# Antibody replacements against an IrrE N-terminal-like domain

The target, an IrrE N-terminal-like domain-containing protein from Pseudomonadota: MTVKRIEMALHVQQLCAENGIMVTYQSLNDRVPRYYAQPASKLICIRPTKNTGYYVSALHELGHILGNRQSPTFSTLTRELHAWIWAKKNALVWTDTAERIMRSAMDSYGWQQRQKDIWERVTS

The starting antibody Fv, heavy chain (HC) and light chain (LC): VH: EVQLVESGGGLVQPGRSLKLSCLASGSTFGKYFMKWIRQAPGKGLEWVASISYEEDLTYYADTVKGRFTISRDNARNTLYLQMTSLRSEDTALYYCAAIKLINFIPVGDFWGPGTVVTVSS VL: EIVLTQSPTTMAASPGEKVTLNCLASSSVNSITWYQQKSGASPKLWIYGTSNLFSGVPNRFSGSGSGTSYSLAISSMEAEDVATYYCLHSFLYLRLTFGAGTKLELK

In silico complex, binder last:
């Protein structure tokens, strides 16, 4: 299934509007913070949705607000895994690029075989 | 506010073509997502086709894909549905509908009264 | 490929009764929209984004749900609420999937 860049941008905007989520856009000058979510404030910081990478990164931040196991009482690894699970389940398309971005992020959080098994079982 | 009026319905034989029109009157036409929704006698609502304004995105229900074409003429405030290879299951009241969104929040919902298409031998 | 199953198909309620109409999605969705259609009339947008009442909708109406299970509720039935209610899943209000509707009648 081919998904146009504009459809990805509109999808992010619709999800934010329908769920009362405020959006702050990261500056193109590398001096601002990376992608983040503030679930209590219903706020995300993302880049403009100009490509599939920015699209899936935006969905991941939305997963911190709309996804399961996002309470601060869960570990960072648990919250990140389930934010990515939410992103995959809600993406218009999940490409090899999206999978690579997710795995790079989870690698940086030190995910182990148990989390990889959960990912494969829940998103297959 | 916008008012929508459909036209072009009628009785036709299977395999024939019809072109439906929907004239919008009122304020600006250009910010509405437009769609055709149909309702067979005694049945529920069925989405047929949709068109965005500035991005020229069109979408079709699987039941009509390849047979129907949605288009719009913003200068004339008119939405069209070109129907070909009509079948008896296309028999329905066809509604023209518009939704006005501000930051993807609905602020206007507008429907015409519909135009009847009957496909029968 | 989302299928919306509305239940019950028909429901009758007396004035003042609480009414709940259900919409079950075949797979998880992020929101459900509701339309009201009175006999002989065009449909009207009623609830969007699962729980937000559209302009002019009485406060006795509410929407709720998440995942696959959604509902529209009327806290106190009134005669003017007699209608068929459709749940709808949409992508950008450009791709739409309707449920079959629940016909609400006065008992």
């Amino acid at each position: 299934m081919t998904v146009k860049r504009i459809e990805m941008a509109l999808h992010v905007q619709q999800l934010c509007a329908e769920n009362g989520i405020m959006v702050t856009y990261q500056s193109l000058n590398d001096r601002v913070p990376r992608y983040y979510a503030q679930p209590a404030s219903k706020l995300i910081c993302i880049r403009p949705t100009k490509n599939t990478g920015y699209y899936v990164s935006a969905l991941h931040e939305l997963g911190h607000i709309l996804g399961n196991r996002q309470s601060p009482t869960f570990s960072t690894l648990t919250r990140e895994l389930h934010a990515w699970i939410w992103a995959k389940k809600n993406a218009l398309v999940w490409t090899d690029t999206a999978e690579r971005i997710m795995r790079s992020a989870m690698d940086s959080y030190g995910w182990q075989q148990r989390q990889k098994d959960i990912w494969e079982r829940v998103t297959s | 506010e916008v008012q929508l009026v459909e036209s072009g319905g009628g009785l036709v034989q299977p395999g024939r073509s019809l072109k439906l029109s929907c004239l919008a009157s009122g304020s600006t036409f250009g910010k509405y997502f437009m769609k055709w929704i149909r309702q067979a006698p005694g049945k529920g609502l069925e989405w047929v086709a949709s068109i965005s304004y500035e991005e020229d995105l069109t979408y079709y229900a699987d039941t009509v894909k390849g047979r129907f074409t949605i288009s719009r003429d913003n200068a004339r405030n008119t939405l069209y549905l070109q129907m070909t290879s009509l079948r008896s299951e296309d028999t329905a009241l066809y509604y023209c509908a518009a939704i006005k969104l501000i930051n993807f929040i609905p602020v206007g919902d507008f429907w015409g009264p519909g135009t009847v298409v009957t496909v029968s031998s | 490929e989302i299928v919306l199953t509305q239940s019950p198909t028909t429901m009758a309620a007396s004035p003042g009764e609480k009414v709940t109409l259900n919409c079950l999605a075949s797979s998880s969705v992020n929101s459900i929209t509701w339309y009201q259609q009175k006999s002989g009339a065009s449909p009207k947008l009623w609830i969007y984004g699962t729980s937000n009442l559209f302009s002019g909708v009485p406060n006795r109406f509410s929407g709720s749900g998440s995942g696959t299970s959604y509902s529209l509720a009327i806290s106190s039935m009134e005669a003017e609420d007699v209608a068929t209610y459709y749940c709808l899943h949409s992508f950008l209000y450009l791709r739409l999937t309707f449920g079959a509707g629940t016909k609400l009648e006065l008992k």

The target site is mostly helical, comprising residues from Ile6 to Asn19 along with Leu66, Trp86 and Asn90, flanked by loop residues Lys4 and Leu92. Numbering is sequential along each chain, and antibody residues are marked HC or LC. Structures and binding effects here are all model predictions, so experiments might show something different.

Each mutant is compared with the parent sequence, meaning the best design so far. Initially this is the starting Fv, which the model cannot place reliably on the target.

## The CDR loops

Problem: Which direction does predicted binding move with HC Leu57Asn (CDR2), LC Ser31Tyr (CDR1) and LC Phe91Gly (CDR3)?

Solution: Downward. Two hydrophobic side chains are lost and an aromatic one is added, but neither design docks reliably, so no single replacement can be blamed.

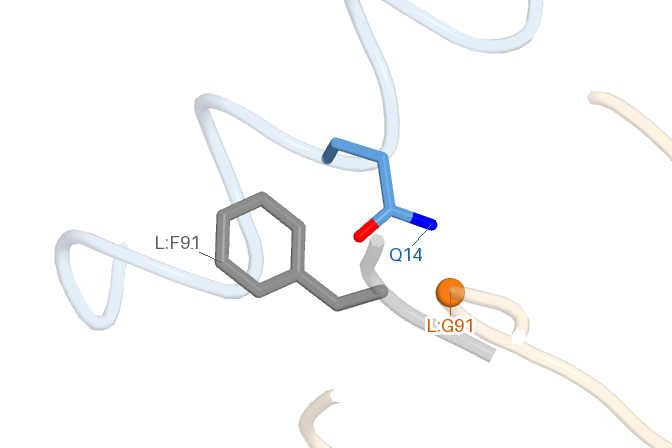
LC Phe91Gly near target Gln14, with the old binder laid onto the new pose; in close-ups, old side chains are gray, new ones orange and target residues blue. These views use one predicted model apiece and draw its polar contacts as dashes; only those that persist from model to model count as bonds in the text.

Problem: Should HC Leu57Phe be avoided?

Solution: Yes, predicted binding drops. The rigid ring may fit less easily than leucine, though there is no dependable pose to confirm it.

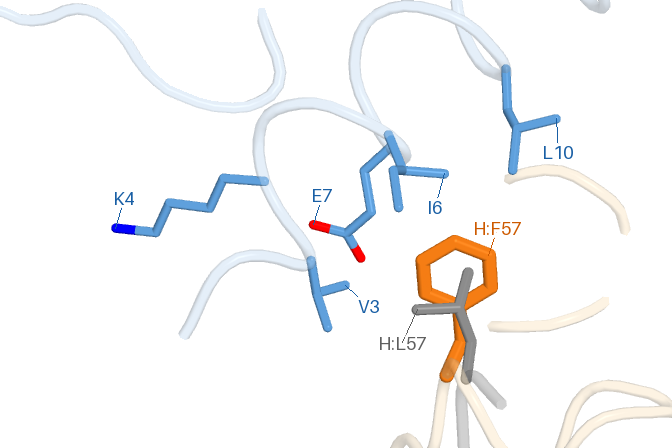
HC Leu57Phe with target Lys4, Ile6, Glu7 and Leu10.

Problem: Give me a call on HC Ile102Val, in CDR3: keep, cut, or indifferent?

Solution: Indifferent; predicted binding is about flat. The side chain loses a carbon but stays branched and hydrophobic, and placement remains uncertain. The parent sequence stands.

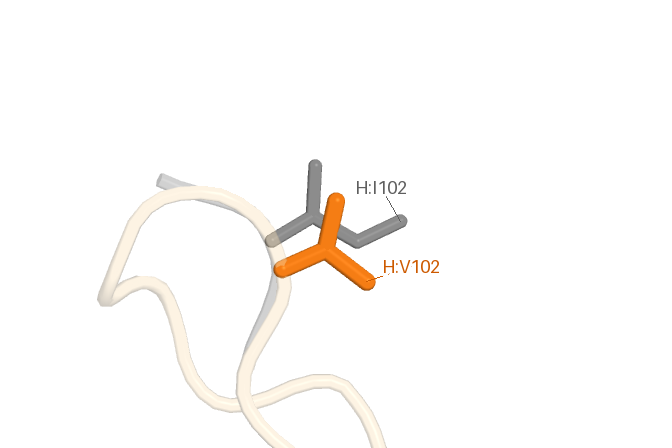
HC Ile102Val, with no target residue close enough to draw.

Problem: Which way does modelled binding go with LC Asn30Asp, in CDR1?

Solution: Downward. Aspartate adds negative charge and gives up the amide's hydrogen-bond donor. Either could matter, but neither version has trustworthy contacts.

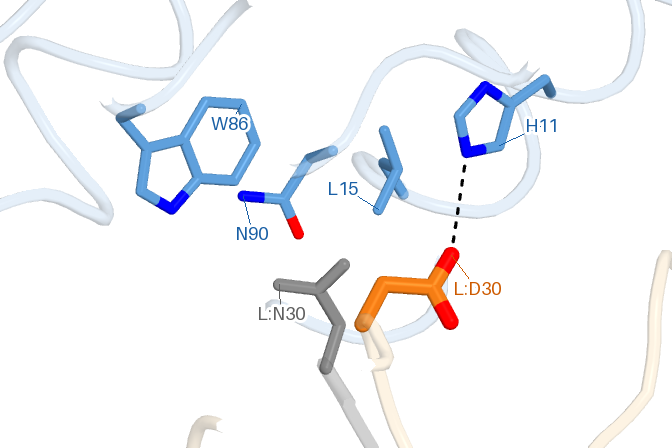
LC Asn30Asp with target His11, Leu15, Trp86 and Asn90.

Problem: Should the CDR3 combination of HC Asn103Ser, LC Leu92Val and LC Tyr93Arg be avoided?

Solution: Yes, computed binding falls. Two side chains shrink and a ring gives way to a positive charge. With docking still unresolved, their effects cannot be separated.

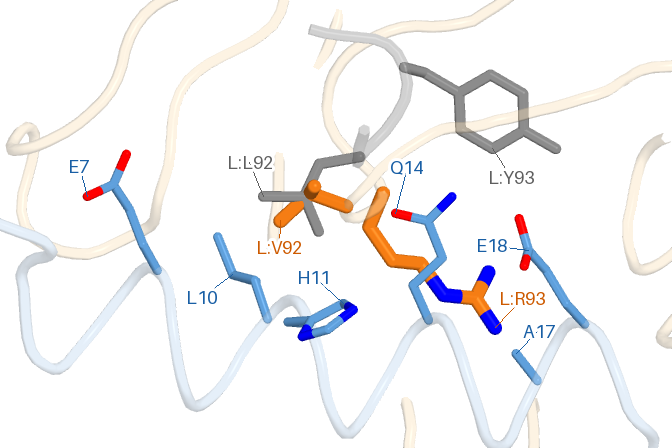
LC Leu92Val and LC Tyr93Arg with target Leu10, His11, Gln14 and Glu18.

Problem: Keep, cut, or indifferent on LC Ser31His, LC Asn52Leu (CDR2) and LC Phe91Tyr?

Solution: Cut; predicted binding worsens. Bulk and polarity change across all three LC loops without producing a settled pose, so the cause is unclear.

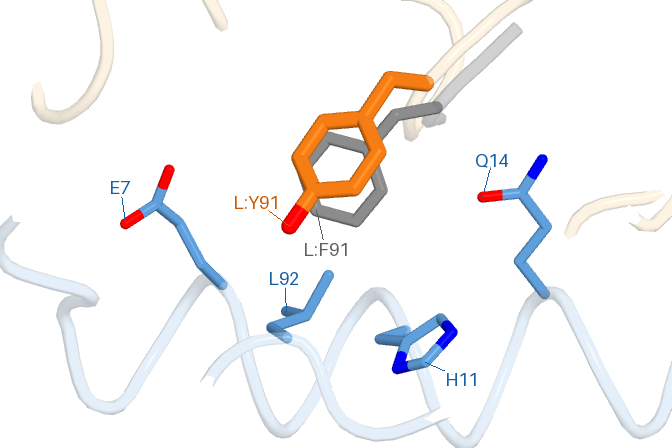
LC Phe91Tyr with target Glu7, His11, Gln14 and Leu92.

Problem: Which direction does predicted binding move with HC Asn103Gly?

Solution: Nowhere; it stays about flat. The asparagine has no reliable placement, while the more flexible glycine only grazes target Ala17. It is not carried forward.

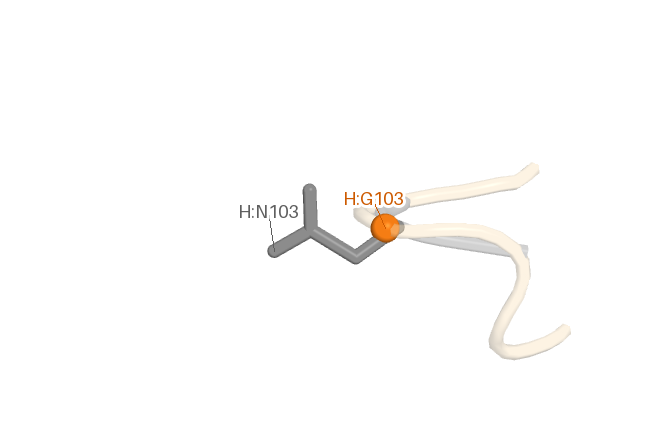
HC Asn103Gly, with no target residue close enough to draw.

Problem: Should LC Asn52His be avoided?

Solution: Not necessarily; it is predicted to be roughly neutral. One polar side chain replaces another, docking stays uncertain, and the parent sequence is retained.

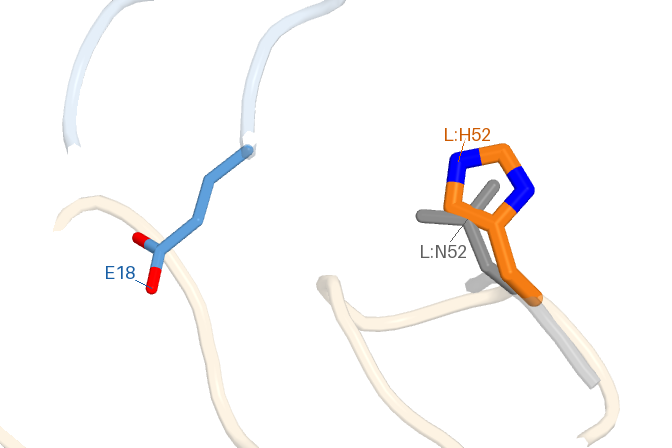
LC Asn52His with target Glu18.

Problem: What is the call on LC Ser31Glu: keep, cut, or indifferent?

Solution: Cut; modelled binding worsens. An added acid might be repelled by target Glu18, but that is a guess while both poses are unreliable.

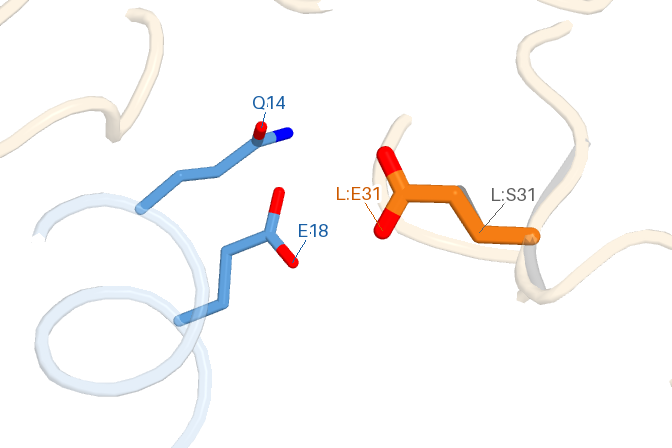
LC Ser31Glu with target Gln14 and Glu18, the old binder laid onto the new pose.

Problem: Where does predicted binding go with LC Ser31Lys, LC Ser90Arg (CDR3) and LC Tyr93Phe?

Solution: Essentially nowhere. Adding two positive charges and removing the tyrosine hydroxyl yields no dependable pose. The replacements could be individually neutral or could cancel, and none is kept.

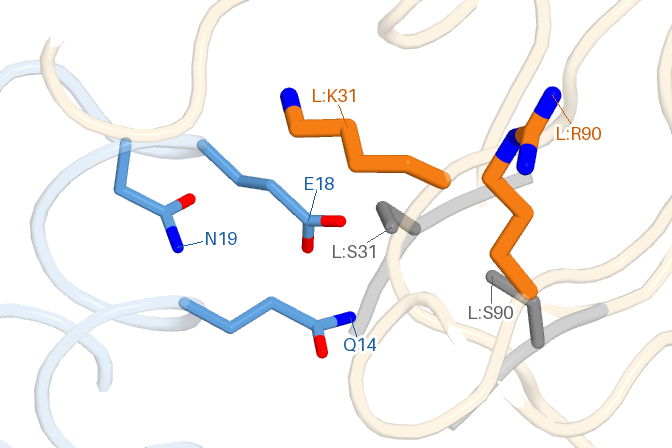
LC Ser31Lys and LC Ser90Arg with target Gln14, Glu18 and Asn19.

## LC CDR3 and the target helix

Problem: Should LC Leu92Ala be avoided?

Solution: No, it greatly boosts predicted binding, and this mutant becomes the parent sequence. The Fv now docks with confidence: LC Ala92 rests against target Leu10, and its backbone hydrogen-bonds to target Gln14. A smaller side chain may let the loop settle onto the helix, at least with its present neighbours.

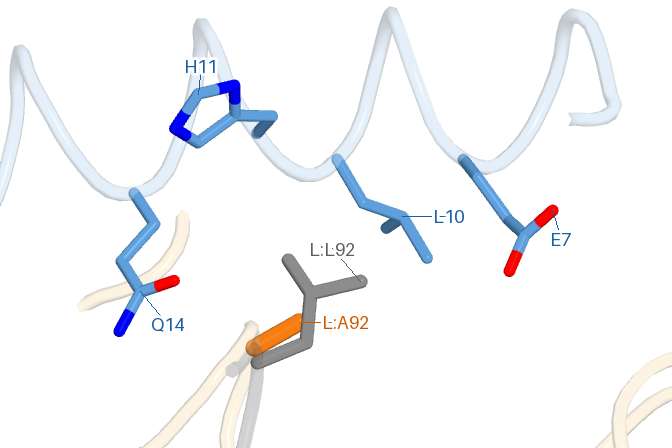
LC Leu92Ala with target Glu7, Leu10, His11 and Gln14.

Problem: Give me a call on LC Phe91Leu: keep, cut, or indifferent?

Solution: Cut; predicted binding worsens sharply. The phenylalanine lies against target Glu7, His11 and Leu92. Leucine keeps these and adds Leu10, while LC Asn30 gains hydrogen bonds to target His11 and the Asn90 backbone.

However, LC Ser90 loses its side-chain hydrogen bond to target Gln14, HC Phe104 leaves Gln14, and HC Leu57 leaves target Glu7. The Fv apparently shifts, at a cost the new contacts do not repay.

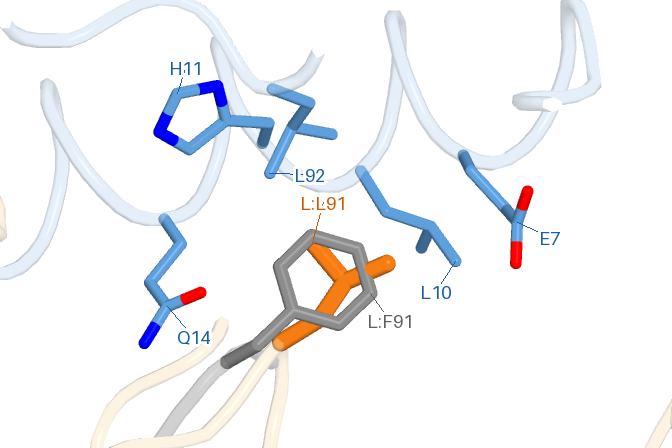
LC Phe91Leu with target Glu7, Leu10, His11 and Leu92.

Problem: Which direction does computed binding move with HC Tyr59Lys (CDR2) and LC Ser90Tyr?

Solution: Steeply downward. HC Lys59 turns the tyrosine's hydrogen bond with target Glu7 into a salt bridge. LC Tyr90 keeps the backbone bond to target Gln14 but loses the one made by serine's hydroxyl.

LC Phe91 also parts from target Glu7 and His11, and HC Phe104 from Gln14, although HC Phe33 gains target Leu10 and LC Asn30 gains target Trp86. The ring may be too large for LC position 90, but neither replacement is tested alone.

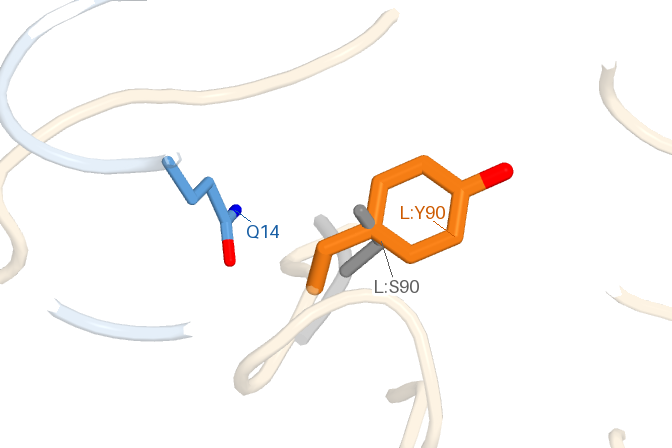
LC Ser90Tyr with target Gln14.

Problem: Should LC Leu94Asn, in CDR3, be avoided?

Solution: Yes, predicted binding drops heavily. The leucine only brushes target Leu10, yet with asparagine the reliable pose disappears. So light a contact hardly explains this; the hydrophobic side chain may instead support the loop's shape.

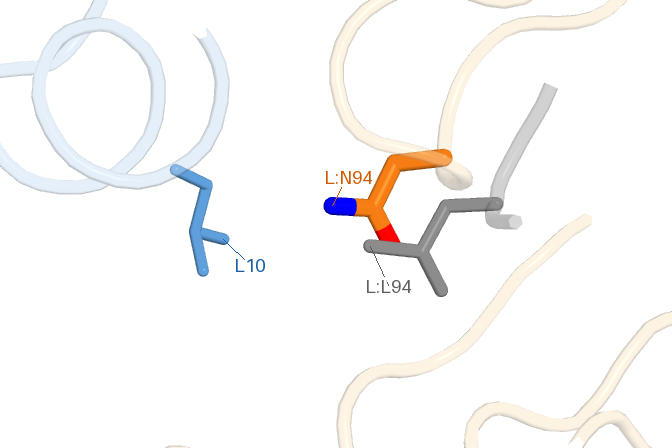
LC Leu94Asn with target Leu10.

## HC CDR2 and the LC loops along the helix

Problem: Keep, cut, or indifferent on HC Asp56Ser with LC Ser31Tyr?

Solution: Keep; predicted binding improves, and both enter the parent sequence. LC Ser31 touches and hydrogen-bonds to target Glu18. Tyrosine spreads across both Gln14 and Glu18 and hydrogen-bonds to Gln14, while the LC Gly49 backbone picks up Glu18. At HC position 56, a backbone bond to target Lys4 lapses, leaving serine without a stable contact.

The ring's broader coverage plausibly helps, but the credit belongs to the pair. LC Ser31Tyr also appears in an earlier losing mutant, so context seems to matter.

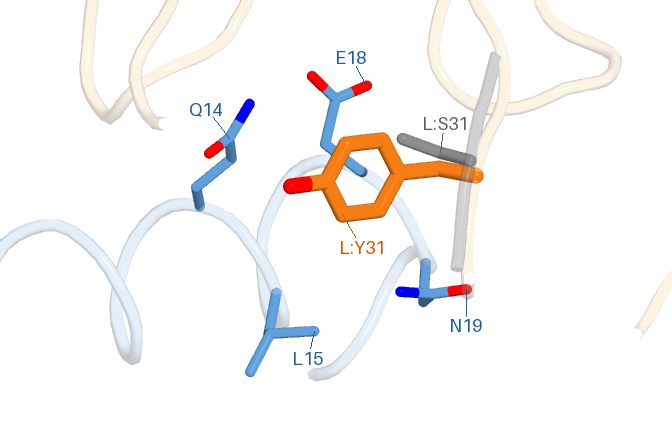
LC Ser31Tyr with target Gln14, Leu15, Glu18 and Asn19.

Problem: Which direction does predicted binding move with LC Ile32Met (CDR1), LC Phe91Leu and LC Ala92Leu?

Solution: Upward, and all three are carried forward. LC Leu91 retains only target Leu92, giving up the ring's contacts with Glu7 and His11. LC Leu92 takes over that surface, keeping alanine's contact with target Leu10 and its backbone bond to Gln14. LC position 32 makes no lasting target contact either way.

Nearby, HC Phe33 gains target Leu10, LC Tyr93 trades a hydrogen bond to target Glu18 for packing against Gln14, and HC Phe104 leaves Gln14.

LC Phe91Leu alone is predicted to hurt, and LC Leu92Ala to help, so the two positions probably share space: leucine at 92 may fit once 91 is smaller. An indirect contribution from LC Met32 cannot be excluded.

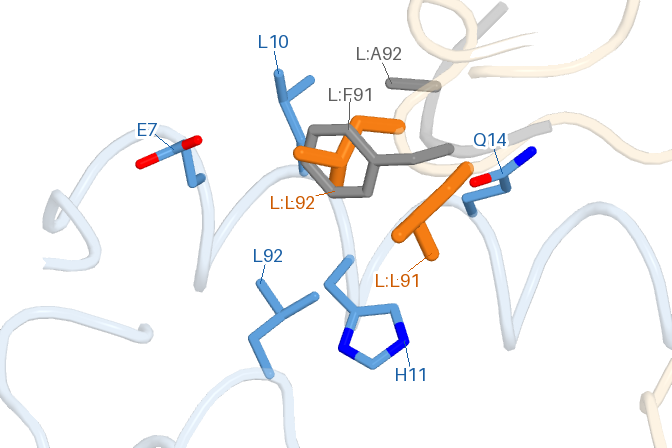
LC Ala92Leu and LC Phe91Leu with target Glu7, Leu10, His11, Gln14 and Leu92.

Problem: Should HC Ser56Met, LC Tyr31Thr and LC Tyr93His together be avoided?

Solution: Yes, modelled binding falls sharply. In this parent sequence, the HC Ser56 backbone does bond to target Lys4, and methionine loses that link. LC Thr31 hydrogen-bonds to target Glu18 but lacks tyrosine's packing and its bond to Gln14. LC His93 only skims Gln14 and Glu18, where tyrosine sits against Gln14.

The LC Ser90 side-chain bond to target Gln14, the LC Gly49 bond to Glu18 and the HC Phe33 contact with Leu10 also vanish. New packing of HC Tyr59 on Glu7 and HC Phe104 on Gln14 does not compensate. A looser hold around Gln14 is a likely cause, though no replacement is isolated.

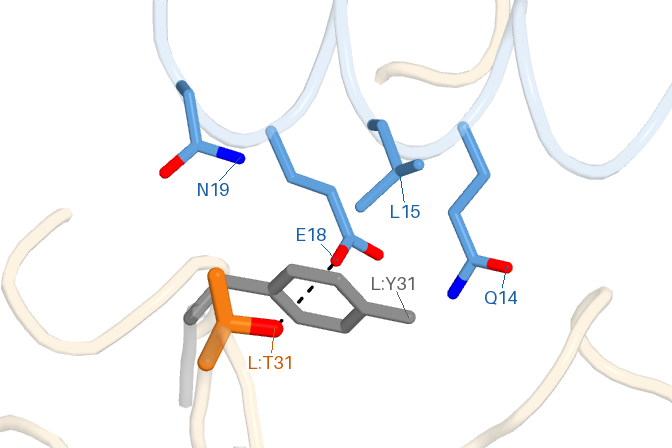
LC Tyr31Thr with target Gln14, Leu15, Glu18 and Asn19.

## The interface as a whole

The best design carries HC Asp56Ser, LC Ser31Tyr, LC Ile32Met and LC Phe91Leu, with LC position 92 back at leucine. It docks confidently and is predicted to bind far better than the start.

Its sequence: VH: EVQLVESGGGLVQPGRSLKLSCLASGSTFGKYFMKWIRQAPGKGLEWVASISYEESLTYYADTVKGRFTISRDNARNTLYLQMTSLRSEDTALYYCAAIKLINFIPVGDFWGPGTVVTVSS VL: EIVLTQSPTTMAASPGEKVTLNCLASSSVNYMTWYQQKSGASPKLWIYGTSNLFSGVPNRFSGSGSGTSYSLAISSMEAEDVATYYCLHSLLYLRLTFGAGTKLELK

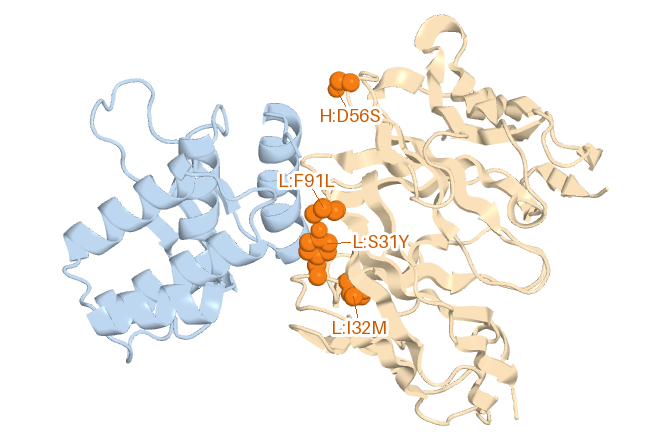
The final complex, with the target pale blue, the binder pale orange and side chains that differ from the start as orange spheres.

The predictions favor a binder centred on target Gln14. It receives hydrogen bonds from small, polar LC Ser90, from LC Tyr31 and from the LC Leu92 backbone, while the rings of LC Tyr31 and LC Tyr93 pack against it. The LC Ser90 side-chain bond is missing from every large loss whose contacts can be read.

They also favor hydrophobic cover along the helix: LC Leu92, HC Phe33 and HC Phe104 on target Leu10, and HC Leu57 on Ile6 and Glu7. Around this, neutral polar groups serve well, with HC Tyr59 bonding to target Glu7, LC Asn30 to Trp86 and Asn90, and the backbones of LC Gly49 and HC Ser56 to Glu18 and Lys4, respectively.

LC positions 91 and 92 are best chosen together, since Phe with Ala and, alongside LC Met32, Leu with Leu both fare well. The predictions disfavor acids at LC positions 30 and 31, phenylalanine at HC position 57, asparagine at LC position 94, and combinations that loosen the hold on target Gln14, even when they add a salt bridge elsewhere.